# Side-chain swaps in a minibinder against a bacterial dehydratase

The starting design was a 65-residue, three-helix minibinder against 3-hydroxyacyl-[acyl-carrier-protein] dehydratase from a Gemmatimonadota bacterium.

Target sequence: MLLVDRITEYEAGRRIVGIKNVTINEPFFQGHYPGHPVMPGVLVIEAMAQVGGLLLMDQIENCEDKVVYFMSLDNVKWRRPITPGDTIVFELELTKYRRQVCKMRGCAYVEGKLAAEADLMARIVDR

Starting design: GPFRLSAAFQIELFALYLIHQNRQGKMSREEAIRRFRKYVEEYVDDPDERRFAEHVLKNVKRLPN

Folding the sequences together gives this model.
């Protein structure tokens, strides 16, 4: 199951934008919640991390031999529920990158309104 | 600090990378499939994770040539 449908903007080493179209048939709506489908907030952050991780993978040699570990999430806020019919726009920007450690600012928008945000720190390590 | 160490996360991320390379014209569909299968063969041993990877592979197989 892919949590990211498409990359729509890409600036190597700086910024990436991806989208997820949210449909009623997504498996994560089963039991969450009866009569009130809401995308689990942890999956919104996971999708955000996938988009950010792609920006990092494209920067490294032999990326299949590396692992992107997200070490911390800070300032995580879920501002609006995400429901079937929504298109999520994930925007991630690299704010610092040193010696295989990076920091990123992530935002998720629905209809141009901020639905979730986080500061992410990741490390790239050998397998 | 917390780590995202999930094999499913890493499998999805690598698939997303291959799809991105293909859409930029840097990699054919066939090469993306070959690299994904090689990745699974080398790094994914758990049977449940291999079944997940086969599901993810379908997304790579649907790429344009």
């Amino acid at each position: 199951m892919l949590l990211v449908d498409r990359i729509t903007e890409y600036e190597a080493g700086r910024r990436i934008v991806g989208i997820k179209n949210v449909t009623i048939n997504e498996p994560f709506f089963q039991g969450h919640y009866p009569g009130h489908p809401v995308m689990p907030g942890v999956l919104v952050i996971e999708a955000m991390a996938q988009v950010g991780g792609l920006l990092l993978m494209d920067q490294i040699e032999n990326c299949e031999d590396k692992v992107v570990y997200f070490m911390s999430l800070d300032n995580v806020k879920w501002r609006r529920p995400i429901t079937p019919g929504d298109t999520i726009v994930f925007e991630l920007e690299l704010t610092k990158y040193r010696r295989q450690v990076c920091k990123m600012r992530g935002c998720a928008y629905v209809e141009g309104k901020l639905a979730a945000e986080a500061d992410l720190m990741a490390r790239i390590v050998d397998r | 600090g917390p780590f995202r160490l999930s094999a499913a996360f890493q499998i999805e991320l690598f698939a997303l990378y291959l799809i991105h390379q293909n859409r930029q014209g840097k990699m054919s569909r066939e090469e993306a499939i070959r690299r994904f299968r090689k990745y699974v063969e080398e790094y994914v041993d758990d049977p449940d994770e291999r079944r997940f990877a086969e599901h993810v592979l379908k997304n790579v197989k649907r790429l344009p040539n």

The binder's first helix lay along the target's E46–D58 helix, its N-terminal loop reached target Y69 and M71, and its second helix faced target E64, D65 and R127. All structures and binding effects here were computed, and none has been tested experimentally.

Residues belong to the binder unless marked as the target's. Each design was built from, and compared with, the best so far, called the working design.

## The N-terminal loop and its neighboring helices

Design 1 was F3P/L5N/L63G. F3 had rested on target M71 and L5 on target Y69, while L63 had no lasting contact. Predicted binding was essentially unchanged. P3 met target A49, F70 and L73, and N5 hydrogen-bonded to the target's F70 backbone, suggesting an adaptable loop.

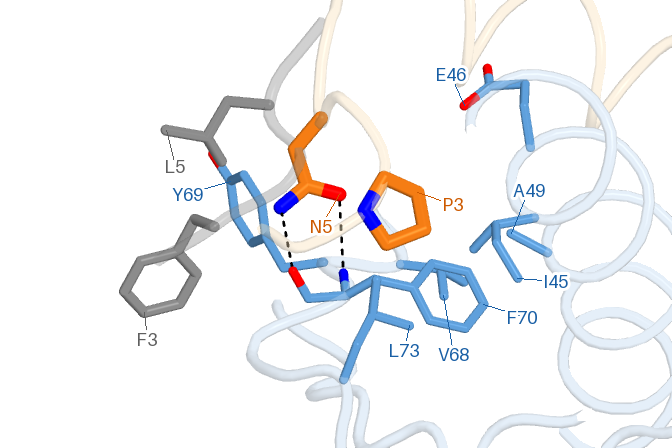
F3P and L5N near target A49, Y69 and F70, with the old binder overlaid on the new pose, old side chains gray, new ones orange and target residues blue. The close-ups each come from a single predicted structure, whose polar contacts are dashed; the text follows the consensus of the predictions, so the two can differ.

Design 2, F9Y/Q10M/Q24F, altered F9, seated against target E46, A49, Q50 and F70; Q10, which touched target V67 and hydrogen-bonded to the V68 backbone; and Q24, which grazed target Y10. It scored far below the working design. Y9 bonded to the target's A49 backbone, M10 traded its hydrogen bond for target M57, and F24 found no partner. Either a crowded hydroxyl or the nonpolar M10 may have hurt.

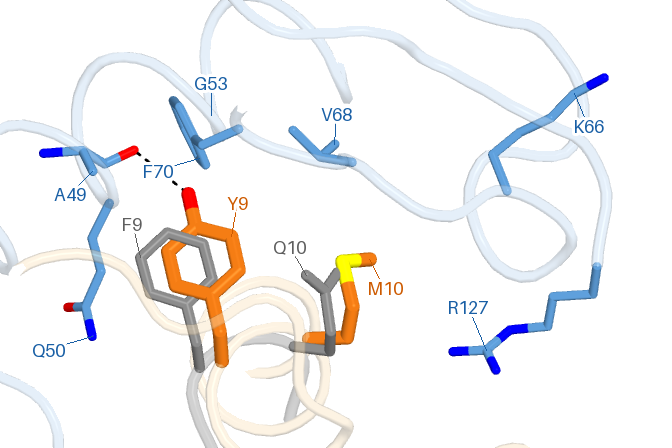
F9Y and Q10M beside target A49, Q50, V68 and F70.

In design 3, F3P/R4L/Y43F, the old F3 had touched target M71, R4 had brushed target Y69 and F70, and Y43 had met target R127 and hydrogen-bonded to D65. Predicted affinity held level. L4 settled against target E46, A49, F70 and L73, perhaps offsetting the bond that F43 could not make.

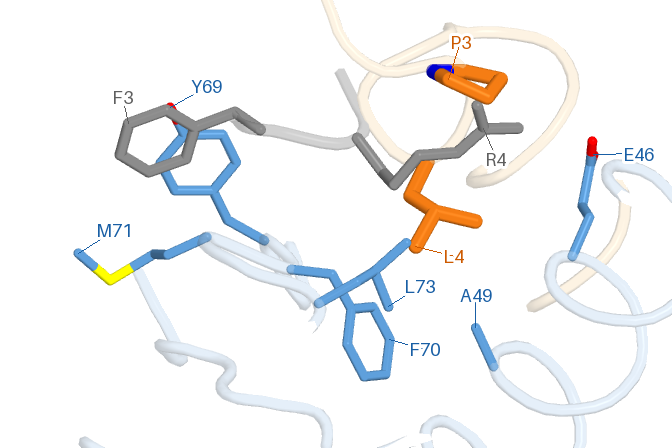
R4L and F3P near target E46, A49, F70 and L73.

Design 4 introduced G1S/Y17W/Y39F. G1 had been free, Y17 lay on target L54, M57 and C63, and Y39 touched target E64 and hydrogen-bonded to R127. The design scored about the same. W17 kept target M57 and C63 and bonded to D58, while F39 stayed against target R127, so Y39's hydroxyl seemed dispensable.

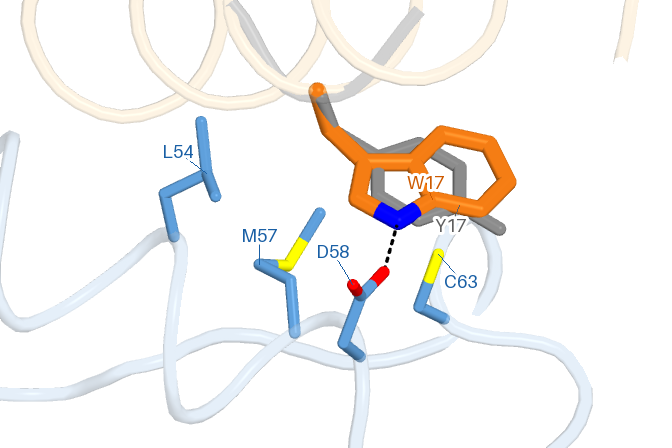
Y17W among target L54, M57, D58 and C63.

Design 5, Q10M/I19L/R23I, replaced Q10 at target V67 and V68, I19 at the edge of target L2, and R23 near the like-charged target R6. It underperformed in silico. I23 removed the repulsion but touched nothing, and L19 grazed target D5. M10 again met target M57, V67 and V68, suggesting that nonpolar contact was a poor trade here.

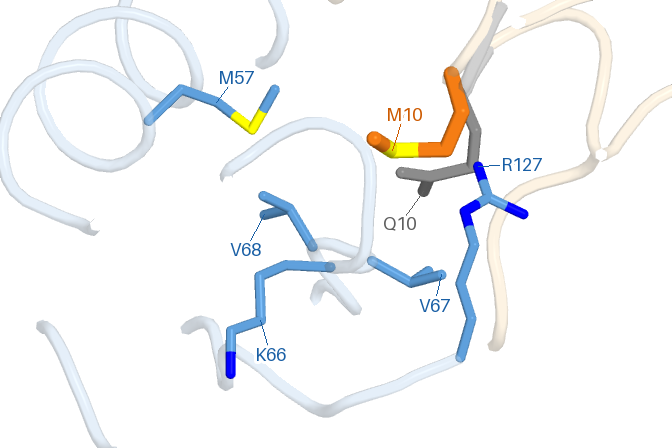
Q10M beside target M57, V67, V68 and R127.

Design 6 tried L5A/H55L/V56Y. L5 had leaned on target Y69, and H55 and V56 had skimmed the target's N-terminus. Predicted affinity was lower. A5 kept target Y69, L55 lost contact, and Y56 hydrogen-bonded to the target's M1 backbone. E12 left target L2, possibly displaced by the bulky tyrosine.

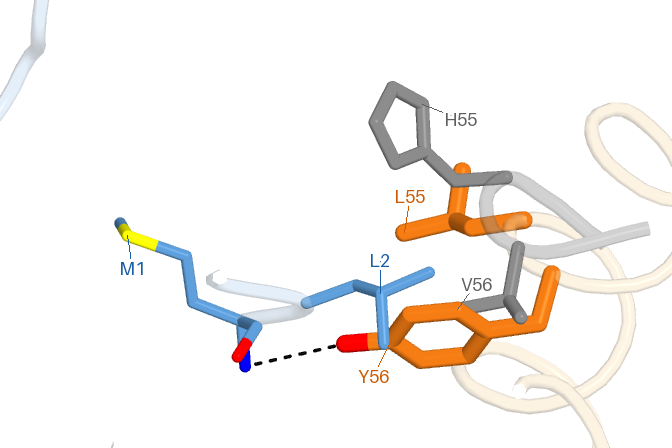
V56Y and H55L at target M1 and L2.

## The first helix and its flanks

Design 7 combined L5N/H20F/E49D. L5 had touched target Y69, H20 sat against target Y10 and L54, and E49 was off the interface. Predicted binding improved, and this became the working design. N5 stayed on target Y69, F20 added target I7, and E12 gained a hydrogen bond to the target's M1 backbone. Since N5 had appeared in a neutral design, the likelier contributor was F20, whose nonpolar ring suits that hydrophobic patch.

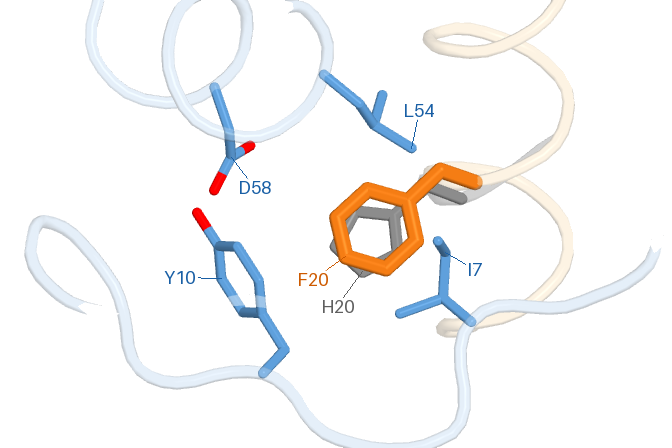
H20F among target I7, Y10, L54 and D58.

Design 8 was F3P/Q24R/E30D. F3 now lay on target F70 and M71, while Q24 and E30 had no stable partners. It outperformed the working design in silico and replaced it. P3 and D30 made no lasting contacts, but R24 formed a salt bridge with target D58 as Q21 released that residue. The charge pair was a plausible source of the gain, though it was not tested alone.

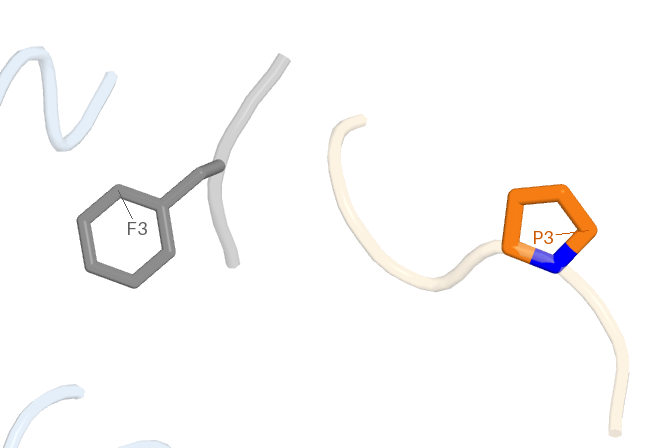
F3P, with the old binder overlaid on the new pose and no target residue near enough to draw.

Design 9, Q10W/L13T/F14Y, changed Q10 at target V67 and V68, L13 amid target Q50, G53, M57 and V68, and F14 on target E64. The swaps were predicted to weaken binding. W10 reached target F70 and Y14 reached target M57, but T13 retained only target Q50. The smaller, polar threonine probably underfilled leucine's site.

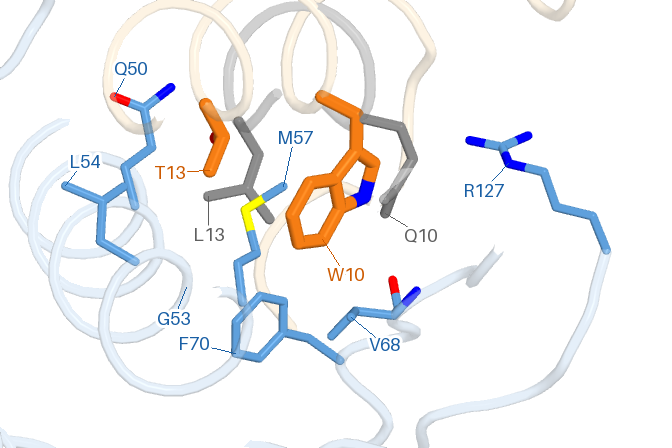
L13T and Q10W near target Q50, G53, M57, V68 and F70.

Design 10 carried E12D/Y17M/Y39G. E12 had engaged target M1 and L2, Y17 target M57 and C63, and Y39 target R127. Predicted affinity was far lower. D12 kept the same partners, M17 slid from target C63 toward L54 and D58, and G39 touched nothing. Losing both rings probably mattered, and glycine can also destabilize a helix.

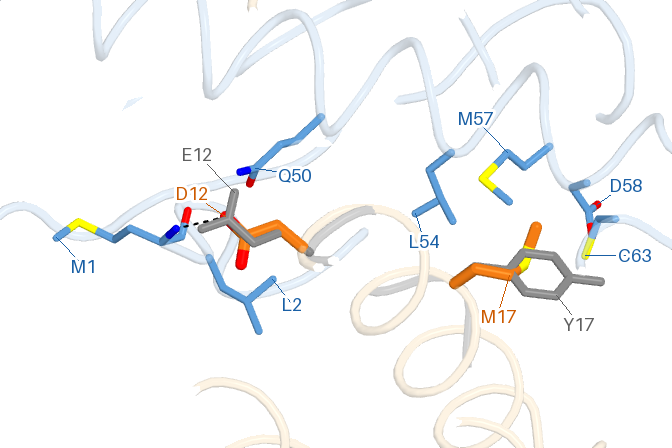
E12D and Y17M near target M1, L2, M57 and C63.

Design 11, F14N/Y17L/F20L, replaced the rings lying on target E64, on target M57 and C63, and on target I7 and Y10, respectively. It scored far below the working design. Its placement was too uncertain to assign contacts, though the result suggested that these aromatics collectively seated the helix.

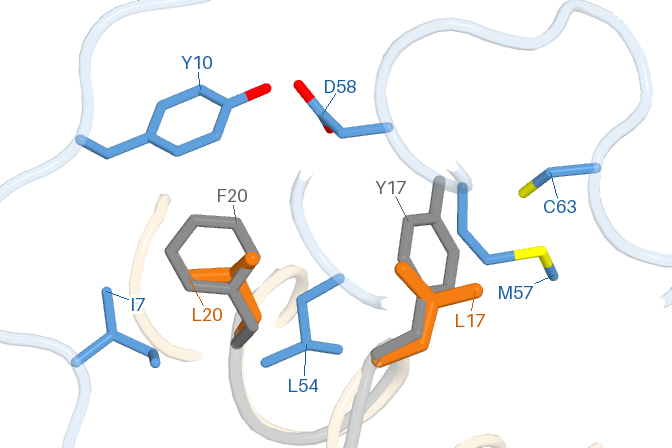
Y17L and F20L near target I7, Y10, M57 and C63.

In design 12, R24I/R35H/Y43W, the outgoing R24 had paired with target D58, R35 had grazed target E64, and Y43 had touched target R127 and bonded to D65. Predicted binding was sharply reduced. I24 and H35 lacked partners, and W43 bonded to the target's E64 backbone instead. Removing two positive charges beside acidic target residues was one likely cost.

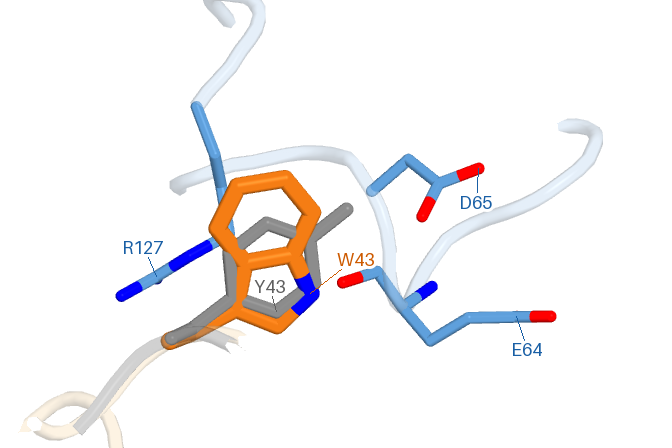
Y43W beside target E64, D65 and R127.

Design 13 was L13Q/L16W/Y17F. L13 had covered target Q50, G53, M57 and V68, L16 target L2, V4, Q50 and L54, and Y17 target M57 and C63. It underperformed badly in silico. Q13 bonded to the target's Q50 backbone but lost G53 and V68, W16 exchanged target Q50 for I7, and F17 added target L54 and D58. As with threonine, a polar residue at 13 seemed ill suited to its largely nonpolar surroundings.

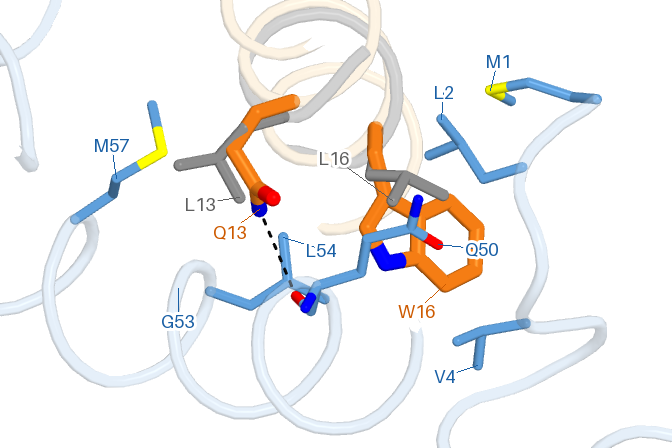
L16W and L13Q near target L2, V4, Q50 and M57.

Design 14, F9W/Q10W/R23Y, altered F9 on target A49 and F70, Q10 at target V67 and V68, and R23 near target R6. Predicted affinity was much lower. W9 bonded to target E46, W10 kept the bond to the target's V68 backbone, and Y23 grazed target I7. L13 lost target V68, hinting that the adjacent tryptophans crowded the helix.

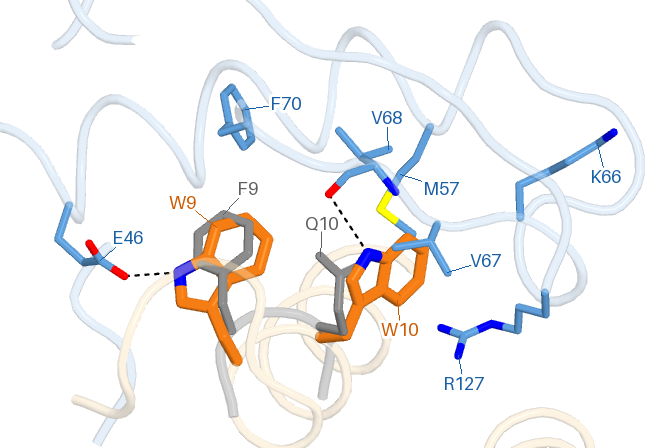
F9W and Q10W near target E46, M57, V68 and F70.

## The rim around target D58, D65 and R127

Design 15 tried Q10M/R24F/F52I. Q10 had bonded to the target's V68 backbone, R24 had paired with target D58, and F52 had skimmed target M1. It scored below the working design. M10 met target M57, V67 and V68, F24 turned to target I7, and I52 was free. Hydrophobic contacts apparently did not repay the polar ones.

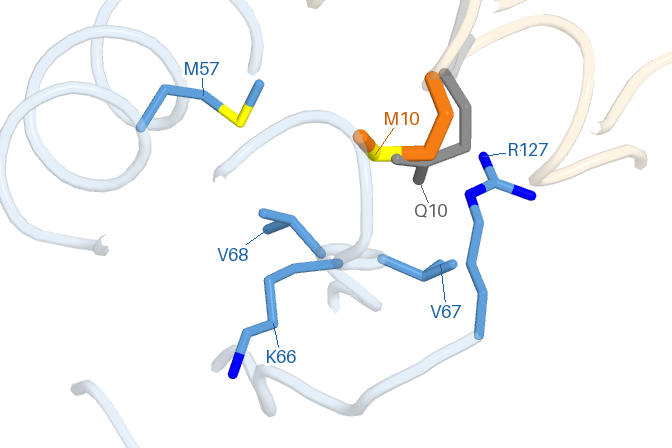
Q10M near target M57, K66, V68 and R127.

Design 16 was Q10D/Y39F/E42K. Q10 had hydrogen-bonded to the target's V68 backbone and Y39 to target R127, while E42 sat near the like-charged target D65. The swaps were predicted to strengthen binding and were carried forward. D10 formed a salt bridge with target R127, F39 stayed against that arginine, and K42 paired with target D65. Charge complementarity probably explained the gain, evidently without needing Q10's backbone bond.

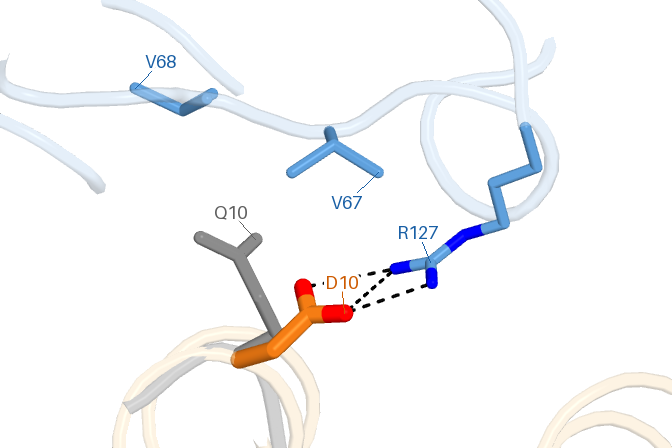
Q10D near target V67, V68 and R127.

Design 17, P2N/R4L/Y17W, changed P2 on target M71, R4 on target Y69, and Y17 on target M57 and C63. Predicted binding stayed about the same. N2 bonded to the target's F70 backbone, L4 met target E46, A49, F70 and L73, and W17 kept tyrosine's partners. Added loop contacts again brought no evident benefit.

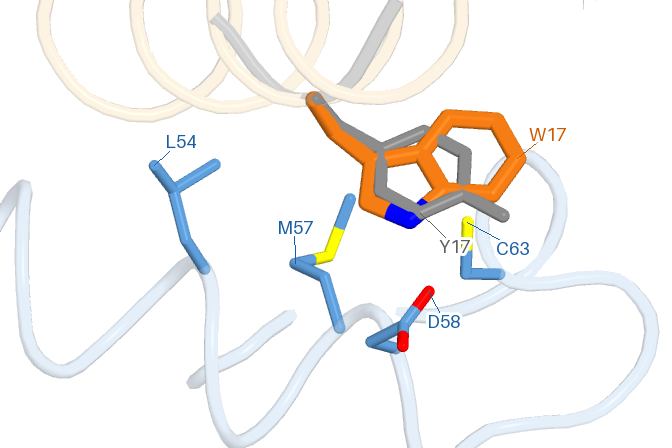
Y17W beside target M57 and C63.

Design 18 introduced F20Y/Q21T/Y43W. F20 had lain on target I7 and Y10, Q21 had brushed target D58, and Y43 had engaged target D65 and R127. Predicted affinity was far lower. W43 kept its partners and added a bond to the target's E64 backbone, but T21 touched nothing, and both Y20 and R24 lost target Y10. The new hydroxyl may have disturbed that patch, although W43 had now featured in two steep declines.

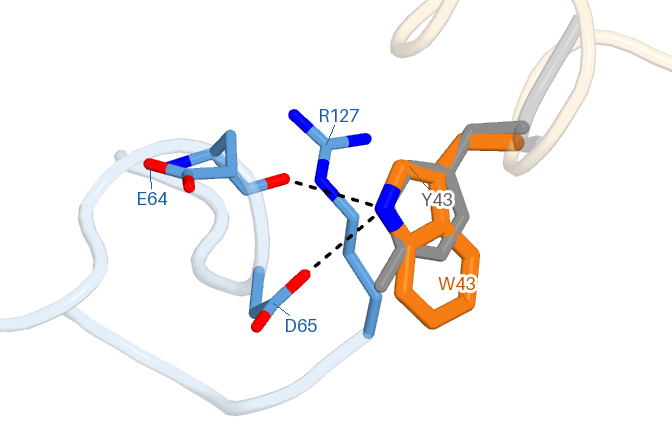
Y43W near target E64, D65 and R127.

## The final design

Design 16 was the best overall, carrying F3P/L5N/Q10D/H20F/Q24R/E30D/Y39F/E42K/E49D. It scored far above the starting design, and its interface was modeled with confidence.

Final sequence: GPPRNSAAFDIELFALYLIFQNRRGKMSRDEAIRRFRKFVEKYVDDPDDRRFAEHVLKNVKRLPN

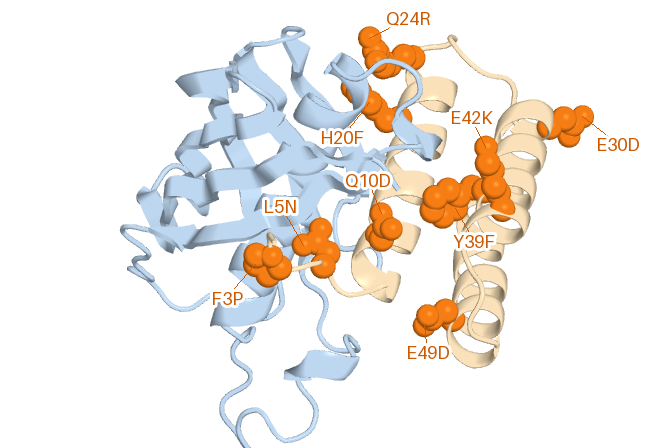
The final complex, with the target pale blue, the binder pale orange and side chains that differ from the start as orange spheres.

## What this target wants from a binder

Every swap came in a group, so individual preferences remain inferences. The predictions favor a hydrophobic face on the first helix: F9 against target A49 and F70, L13 over target G53, M57 and V68, and L16 against target L2, V4 and L54. They also favor aromatic rings at 14, 17 and 20, with tyrosine or tryptophan at 17 and phenylalanine at 20, against target I7 and Y10.

Around that core, the predictions favor opposite charges: D10 with target R127, R24 with target D58, and K42 with target D65. Phenylalanine or tyrosine at 39 and 43 suited target R127, and the N-terminal loop tolerated varied side chains.

Predicted binding fell in designs with larger rings at 9, methionine or tryptophan at 10, polar residues at 13, nonaromatic residues at 17, hydrophobic residues at 24, glycine at 39 or tryptophan at 43. The models favor avoiding these, even where they add contacts.